# Designing a minibinder against a peptide ABC transporter ATP-binding protein

How do you cover greasy side chains, satisfy exposed strand edges and accommodate nearby charges with one small protein? That is the problem at this site on the peptide ABC transporter ATP-binding protein from Kitasatospora. All structures and binding effects here come from prediction, not from laboratory tests.

Target sequence: MTFEGRDPARLRARADRAVRGRLQFVPQHPRGSLNPALRAGEAVGFALRAHGVPRRQRAARIGELFRQVGLAPELARRLPRELSGGQLQRVAVARALATGPALVVCDEPTSALDPDTRHRLLDLLTELRERTGTAYLFVSHDLSAVARFASRTLVLRAGRVVEQGLTETLWNAPQHPYTQALLDASGPHVALAGAGLHTEPSEEPS

Starting binder: MTAKEKVEQFLKELEEELNNAPIPLSSEDALRKSVSKVTKDFSYRFIKNNLSEDELDEFIKEKREEAGSLHVSYHFAL

A model of the two together, with the target as the first chain:
């Protein structure tokens, strides 16, 4: 069953882990995604271990990741309840970056944050994209919040894609009436300043 | 197939995946979770099924340069 001391099932598990290390996920609610009994640095450390980083290198890597996301390395010793929502989101980003991912899927990464904290997180993600070469895929109900960050946008209405293309083109020349209405309600300057996050797109309940 | 062509295939197939997914309209939270899950599961399957580890770096580099970041914007039904 095994050749050269390797179990075929174990080899498949390694291959799956390598792919999972290259694709990471940032959830909407970091507080719910972090074990409340673990320090923030430990959450990042588990990601490093899962990616095969030797134990002796993890502490230095955690400090490095915290600095990359704009957190003092000392915050690695804090429990989730001792951190603000913005700090927790930065920990979730650090955890996602721990594996050196090629692609990060972000689920509403700013929706639980106040407007100023949201703006700062998007600025951080822009900087990280430029420095690390990591690609991002954002799922968000707020086109205007991520418009400057995202290069391409797919617009869904009622579960169907109604328009897609370069984000700048969608902003300047939206083709679908739904996209036009969404952008008219947001206004170009309001979207960039965070105040364009009127509750309209997020408060259109069925 | 070039890395650029694979990125174009990724975007086309993601659009099809989202259009064909059974996305619930019962609440904004259910819609969000479904769109996010479809997007994440599709991304994993596409990478696993279409790219070797060697090809993955080139695909992501090309996706970064051609698309930068992708935004999937969703809205709860009217």
């Amino acid at each position: 069953m095994t050749f050269e001391g390797r179990d075929p099932a174990r080899l498949r598990a390694r291959a799956d882990r390598a792919v999972r290390g290259r694709l990471q996920f940032v959830p909407q609610h970091p507080r719910g995604s972090l074990n409340p009994a673990l320090r923030a640095g430990e959450a990042v450390g588990f990601a490093l271990r899962a990616h095969g980083v030797p134990r002796r290198q993890r502490a230095a890597r955690i400090g490095e990741l915290f600095r990359q996301v704009g957190l003092a390395p000392e915050l690695a010793r804090r429990l989730p309840r001792e951190l603000s929502g913005g700090q927790l989101q930065r920990v979730a980003v650090a955890r996602a970056l721990a594996t050196g991912p090629a692609l990060v899927v972000c689920d509403e990464p700013t929706s639980a944050l106040d407007p100023d904290t949201r703006h700062r997180l998007l600025d951080l993600l822009t900087e990280l994209r430029e420095r690390t070469g990591t690609a991002y895929l954002f799922v968000s109900h707020d086109l205007s919040a991520v418009a400057r960050f995202a290069s391409r946008t797919l617009v869904l209405r009622a579960g169907r894609v109604v328009e897609q293309g370069l984000t700048e083109t969608l902003w300047n020349a939206p083709q679908h009436p739904y996209t036009q209405a969404l952008l008219d309600a947001s206004g170009p300057h309001v979207a960039l300043a965070g105040a364009g996050l009127h509750t309209e797109p997020s408060e259109e309940p069925s | 197939m070039t890395a650029k062509e694979k990125v174009e295939q990724f975007l086309k197939e993601l659009e099809e995946e989202l259009n064909n997914a059974p996305i619930p309209l019962s609440s904004e939270d259910a819609l969000r979770k479904s769109v996010s899950k479809v997007t994440k599961d599709f991304s994993y399957r596409f990478i696993k099924n279409n790219l070797s580890e060697d090809e993955l770096d080139e695909f992501i580099k090309e996706k970064r340069e051609e698309a930068g970041s992708l935004h999937v914007s969703y809205h709860f039904a009217l």

The binder's three helices lie against the target, and its single strand pairs with the target strands around Phe138 and Leu154. From here on, residues belong to the binder unless marked as the target's. Each variant is compared with the parent sequence, the best design up to that point.

## Glu28 to His, Arg32 to Leu, Leu78 to Met

In helix 2, Glu28 grazes target His141, while Arg32 salt-bridges target Asp107 and hydrogen-bonds to target Gln28. Terminal Leu78 has no stable contact. Predicted affinity falls sharply, and no reliable pose emerges. Leucine cannot replace arginine's polar bonds, a plausible but unisolated cause.

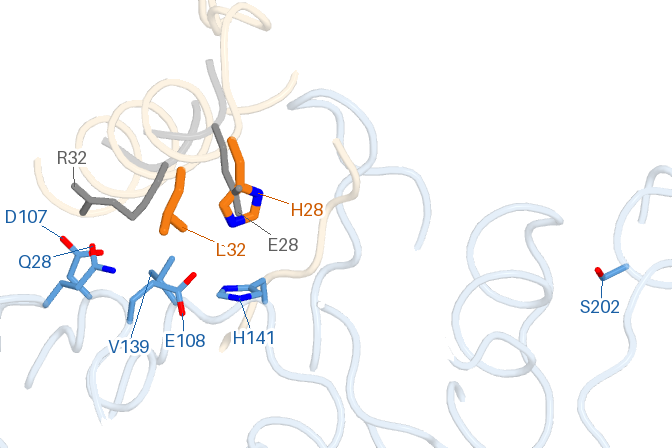
Arg32 to Leu and Glu28 to His near target Gln28, Asp107 and His141, with old side chains gray, new ones orange and target residues blue. Each close-up shows one of several predicted models, with close polar atoms joined by dashes; the text follows the consensus of the predictions, so the two can differ.

## Tyr44 to Phe, Lys48 to Pro, Gly68 to Tyr

Tyr44 rests on target Val19 and Leu23, Lys48 pairs with target Asp16, and loop residue Gly68 skims target Tyr136. The variant scores far below the parent sequence, with no dependable placement. Proline removes a charge and may disrupt helix 2, though the other edits could contribute.

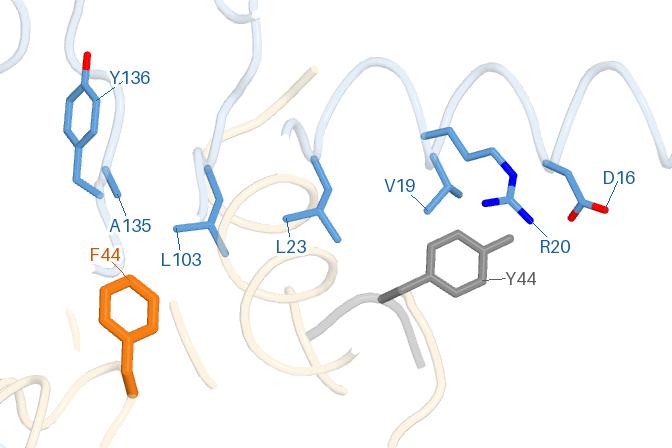
Tyr44 to Phe, overlaid on the parent pose near target Val19 and Leu23.

## Glu15 to Arg, Ser69 to Glu, Val72 to Lys, Phe76 to Trp

Glu15 touches target Val161, Ser69 hydrogen-bonds to target Arg129, and Val72 sits on target Leu137 and Val139. Phe76 has no regular partner. The set is predicted to be very damaging, leaving the pose uncertain. My suspect is lysine's charge at a hydrophobic strand position.

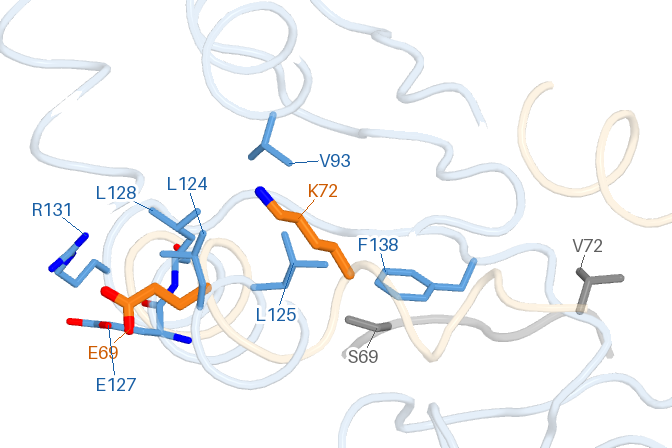
Val72 to Lys and Ser69 to Glu, overlaid on the parent pose with target Leu124, Leu128 and Phe138.

## Lys40 to Phe

Lys40, in helix 2, lies against target Phe25. Predicted affinity rises, and this becomes the parent sequence. The pose shifts, and the ring contacts target Leu23, Gln24, Phe25 and Val105. A broad aromatic face probably covers this largely nonpolar patch better than a flexible, charged chain.

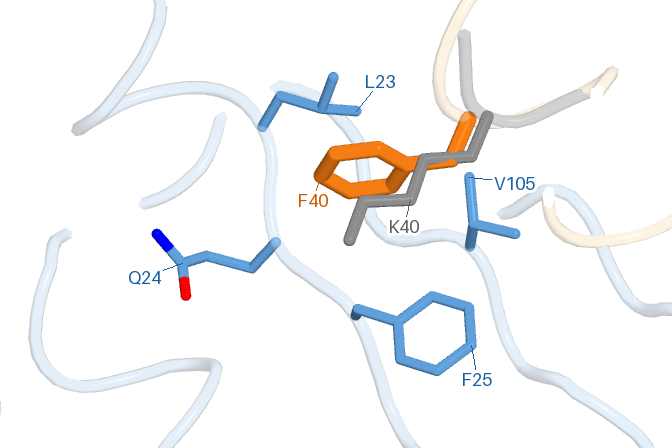
Lys40 to Phe with target Leu23, Gln24, Phe25 and Val105.

## Thr39 to Glu, His75 to Tyr, Phe76 to Pro

Thr39 touches target Val105 and Leu137. His75 pairs with the backbone of target Leu154 and Leu156, and Phe76 now lies against target Val139 and His141. The variant comes out far behind in the prediction. The pose moves, Tyr75 trades that pairing for target Tyr178, and Pro76 loses contact. Glu39 only brushes its nonpolar neighbours. Both the misplaced charge and the disturbed strand end may matter.

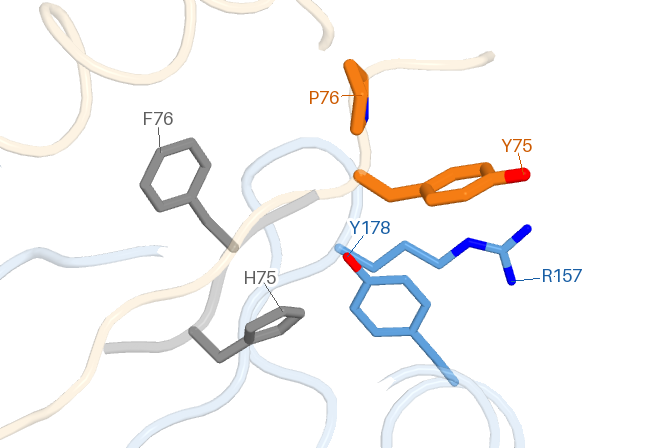
His75 to Tyr and Phe76 to Pro near target Arg157 and Tyr178, with the parent overlaid on the new pose.

## Leu11 to Arg, Leu14 to Gln, Arg32 to Gln, Ser69 to Phe

Leu11 contacts target Arg152, Leu14 and Ser69 touch the target lightly, and Arg32 still bridges to target Asp107. Predicted affinity decreases steeply, and the binder finds no trustworthy pose. The salt bridge is again removed, but making helix 1 more polar could also loosen the fold.

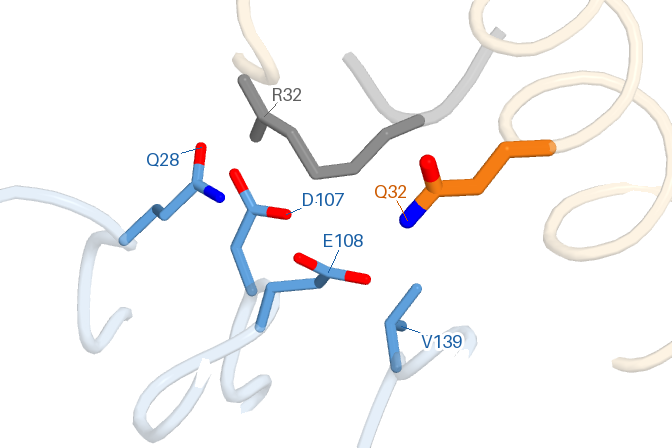
Arg32 to Gln, overlaid on the parent pose near target Gln28 and Asp107.

## Phe40 to Ile

Phe40 spans the patch from target Leu23 to Val105. This edit scores far below the parent sequence. Isoleucine keeps target Phe25 and Val105 but misses target Leu23 and Gln24. Hydrophobicity alone seems insufficient without the ring's reach.

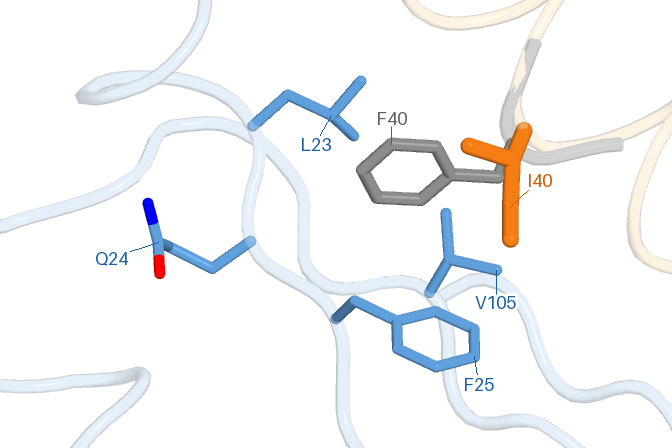
Phe40 to Ile with target Leu23, Gln24, Phe25 and Val105.

## Lys63 to Phe, Leu70 to Tyr, His71 to Ala

Lys63, in helix 3, has no lasting contact. In the strand, Leu70 touches target Ala135 and Leu137, and His71 touches target Arg129, Ala135 and Ala150. Predicted affinity increases greatly, and all three edits carry forward.

Phe63 covers target Ala135 and Leu137. Tyr70 pairs with the backbone of target Tyr136 and Phe138, while Ala71 pairs with target Arg152 and Leu154 and nestles against target Val146 and Thr153. A small side chain may let the strand seat better while Phe63 adds nonpolar cover, but the contributions cannot be separated.

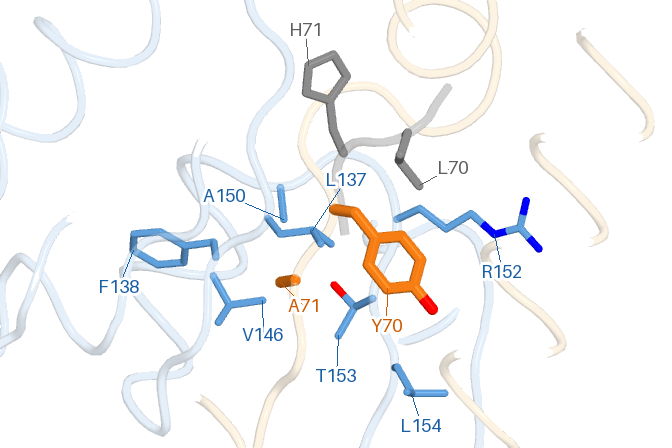
His71 to Ala and Leu70 to Tyr near target Leu137, Val146 and Leu154, with the parent overlaid on the new pose.

## Gly68 to Asp

Gly68, just before the strand, skims target Tyr136 and Ser151. The edit is predicted to be tolerated, without a gain, so the parent sequence stays. Asp68 reaches target Arg129 and makes a backbone hydrogen bond to target Ser151, perhaps offset by small losses elsewhere.

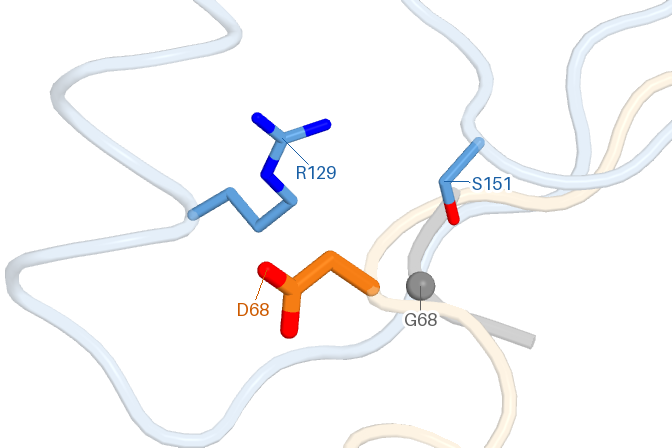
Gly68 to Asp with target Arg129 and Ser151.

## Ser36 to Thr

Ser36, in helix 2, hydrogen-bonds to target Asp107. Predicted affinity holds level, and the edit is not kept. Threonine preserves the bond and also touches target Phe25, so either hydroxyl seems to serve.

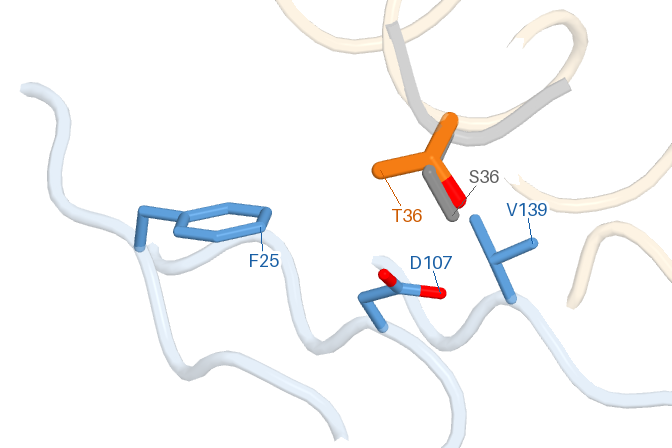
Ser36 to Thr with target Phe25 and Asp107.

## Ser73 to Ala

Ser73 pairs through its backbone with target Leu154 and Leu156. The variant scores about level with the parent sequence, which stays. Alanine makes the same bonds, suggesting the hydroxyl is dispensable.

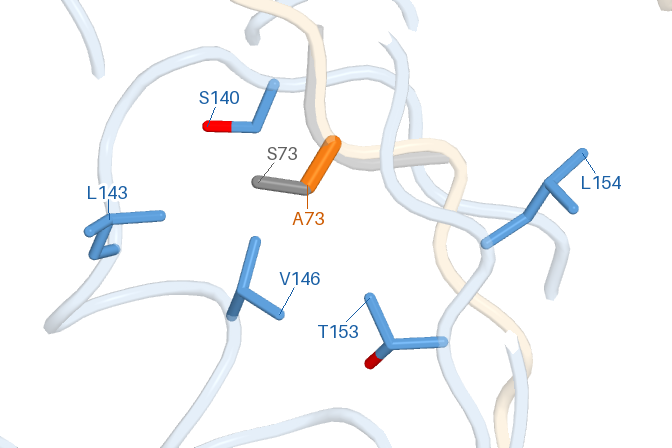
Ser73 to Ala near target Val146, Thr153 and Leu154.

## Phe10 to Arg

Phe10, in helix 1, leans on target Leu137. The edit is predicted to be severely damaging. Arginine finds no stable target partner. Its charge probably suits neither that leucine nor the binder's own core.

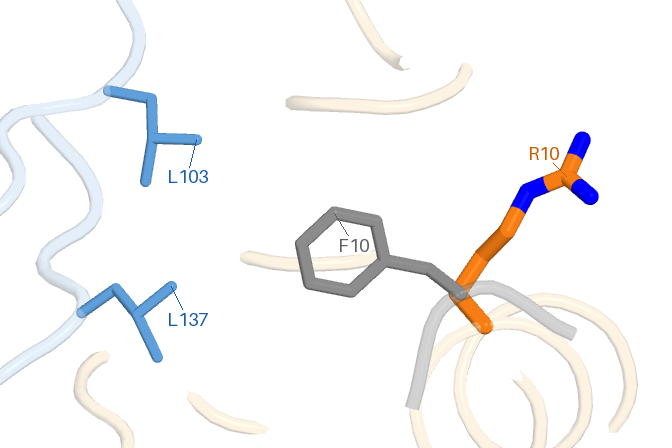
Phe10 to Arg with target Leu103 and Leu137.

## Phe10 to Leu, Glu53 to Tyr, Ser69 to Tyr, Ala71 to Gly

Phe10 contacts target Leu137, Glu53 pairs with target Arg22, Ser69 bonds to target Arg129, and Ala71 touches target Val146 and Thr153. Predicted affinity falls a long way. Leu10 loses contact, Tyr53 touches target Ala18 instead, Tyr69 drops the arginine hydrogen bond, and Gly71 keeps only backbone pairing. The losses may add up.

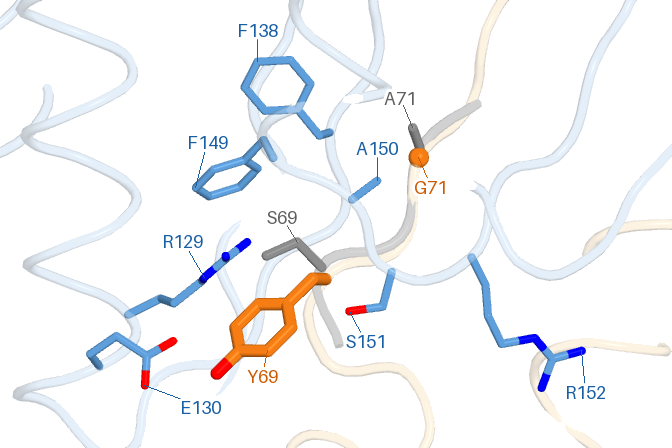
Ser69 to Tyr and Ala71 to Gly near target Arg129, Phe138 and Ser151.

## Glu15 to Asp, Phe40 to Tyr, Ser69 to Glu, Tyr70 to Leu

Glu15 touches target Leu154 and Val161, Phe40 covers the target Phe25 patch, Ser69 bonds to target Arg129, and Tyr70 contacts target Leu137, Arg152 and Leu154. The variant comes out even in the prediction and is not kept.

Asp15 hydrogen-bonds to target Gln164, Tyr40 retains most ring contacts, and Glu69 salt-bridges target Arg129. Leu70 matches tyrosine's contacts, hinting that the earlier large gain owes more to Phe63 or Ala71.

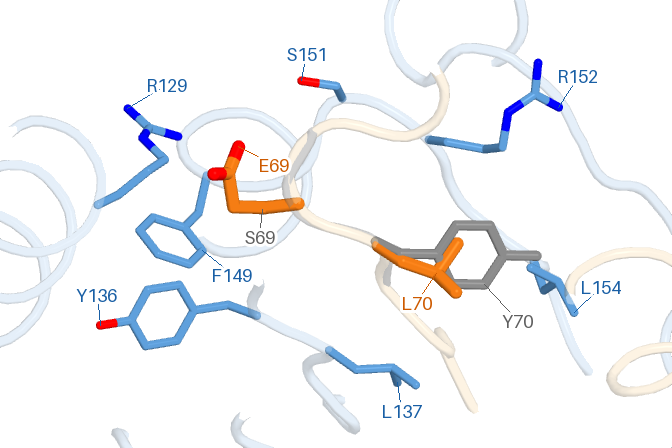
Tyr70 to Leu and Ser69 to Glu near target Arg129, Leu137 and Leu154.

## Phe76 to Glu

Phe76, just past the strand, now only grazes target Ala158. Predicted affinity is essentially unchanged, as is the parent sequence. Glu76 makes a backbone hydrogen bond to target Tyr178, and the ring appears unnecessary in this pose.

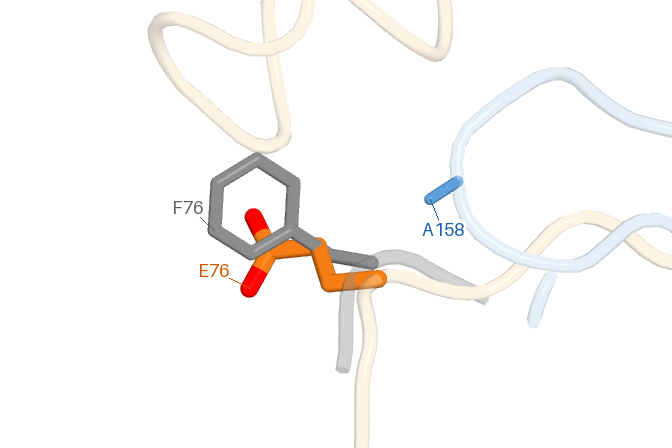
Phe76 to Glu with target Ala158.

## Leu11 to Phe, Leu31 to Met, Thr39 to Leu, Gly68 to Asp

Thr39 contacts target Val139, while Leu11, Leu31 and Gly68 make only glancing contacts. The combination is predicted to be advantageous and is kept.

Leu39 settles on target Leu137, and Asp68 salt-bridges target Arg129 and hydrogen-bonds to target Tyr136 and Ser151. Phe11 and Met31 make little or no contact. Since Asp68 alone is neutral, the gain probably needs the hydrophobic edits.

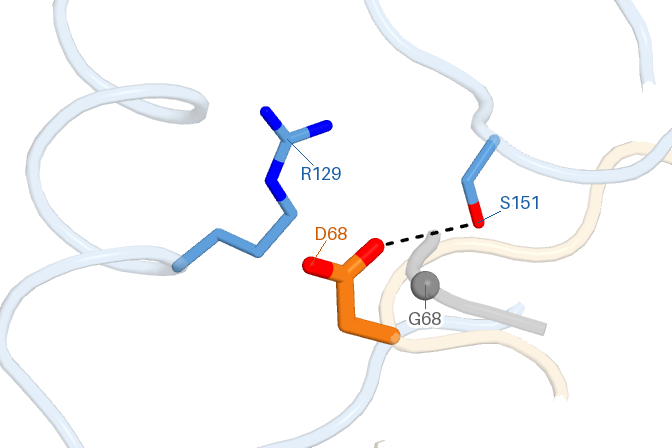
Gly68 to Asp with target Arg129 and Ser151.

## What this target wants

The last variant is the best overall, scoring far above the start with a confidently predicted interface.

Final binder: MTAKEKVEQFFKELEEELNNAPIPLSSEDAMRKSVSKVLFDFSYRFIKNNLSEDELDEFIKEFREEADSYAVSYHFAL

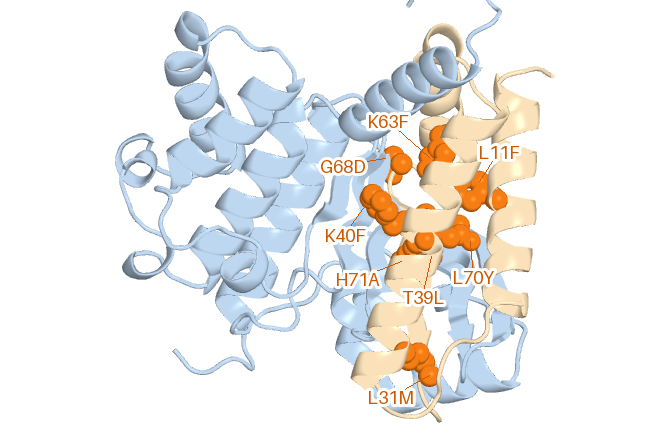
The final complex, target pale blue and binder pale orange, with side chains that differ from the start as orange spheres.

The predictions favor a strand, residues 69 to 75, paired with target backbone on both sides, with alanine at 71 and nonpolar bulk at 70 and 72. Position 40 wants an aromatic ring over target Leu23, Phe25 and Val105. Phe63 and Leu39 extend the nonpolar cover, although neither is tested alone. Phe10 seems worth keeping even though its target contact ultimately disappears, perhaps because it supports the fold.

Around that core, the favored design places Arg32 and a hydroxyl at 36 against target Asp107, Lys48 against target Asp16, and Asp68 against target Arg129. Positions 73 and 76 allow some freedom.

The clearest things to avoid are isoleucine at 40 and arginine at 10. Combined edits also caution against charges at 39 or 72, proline at 48 or 76, aromatic rings at 69, and losing Arg32.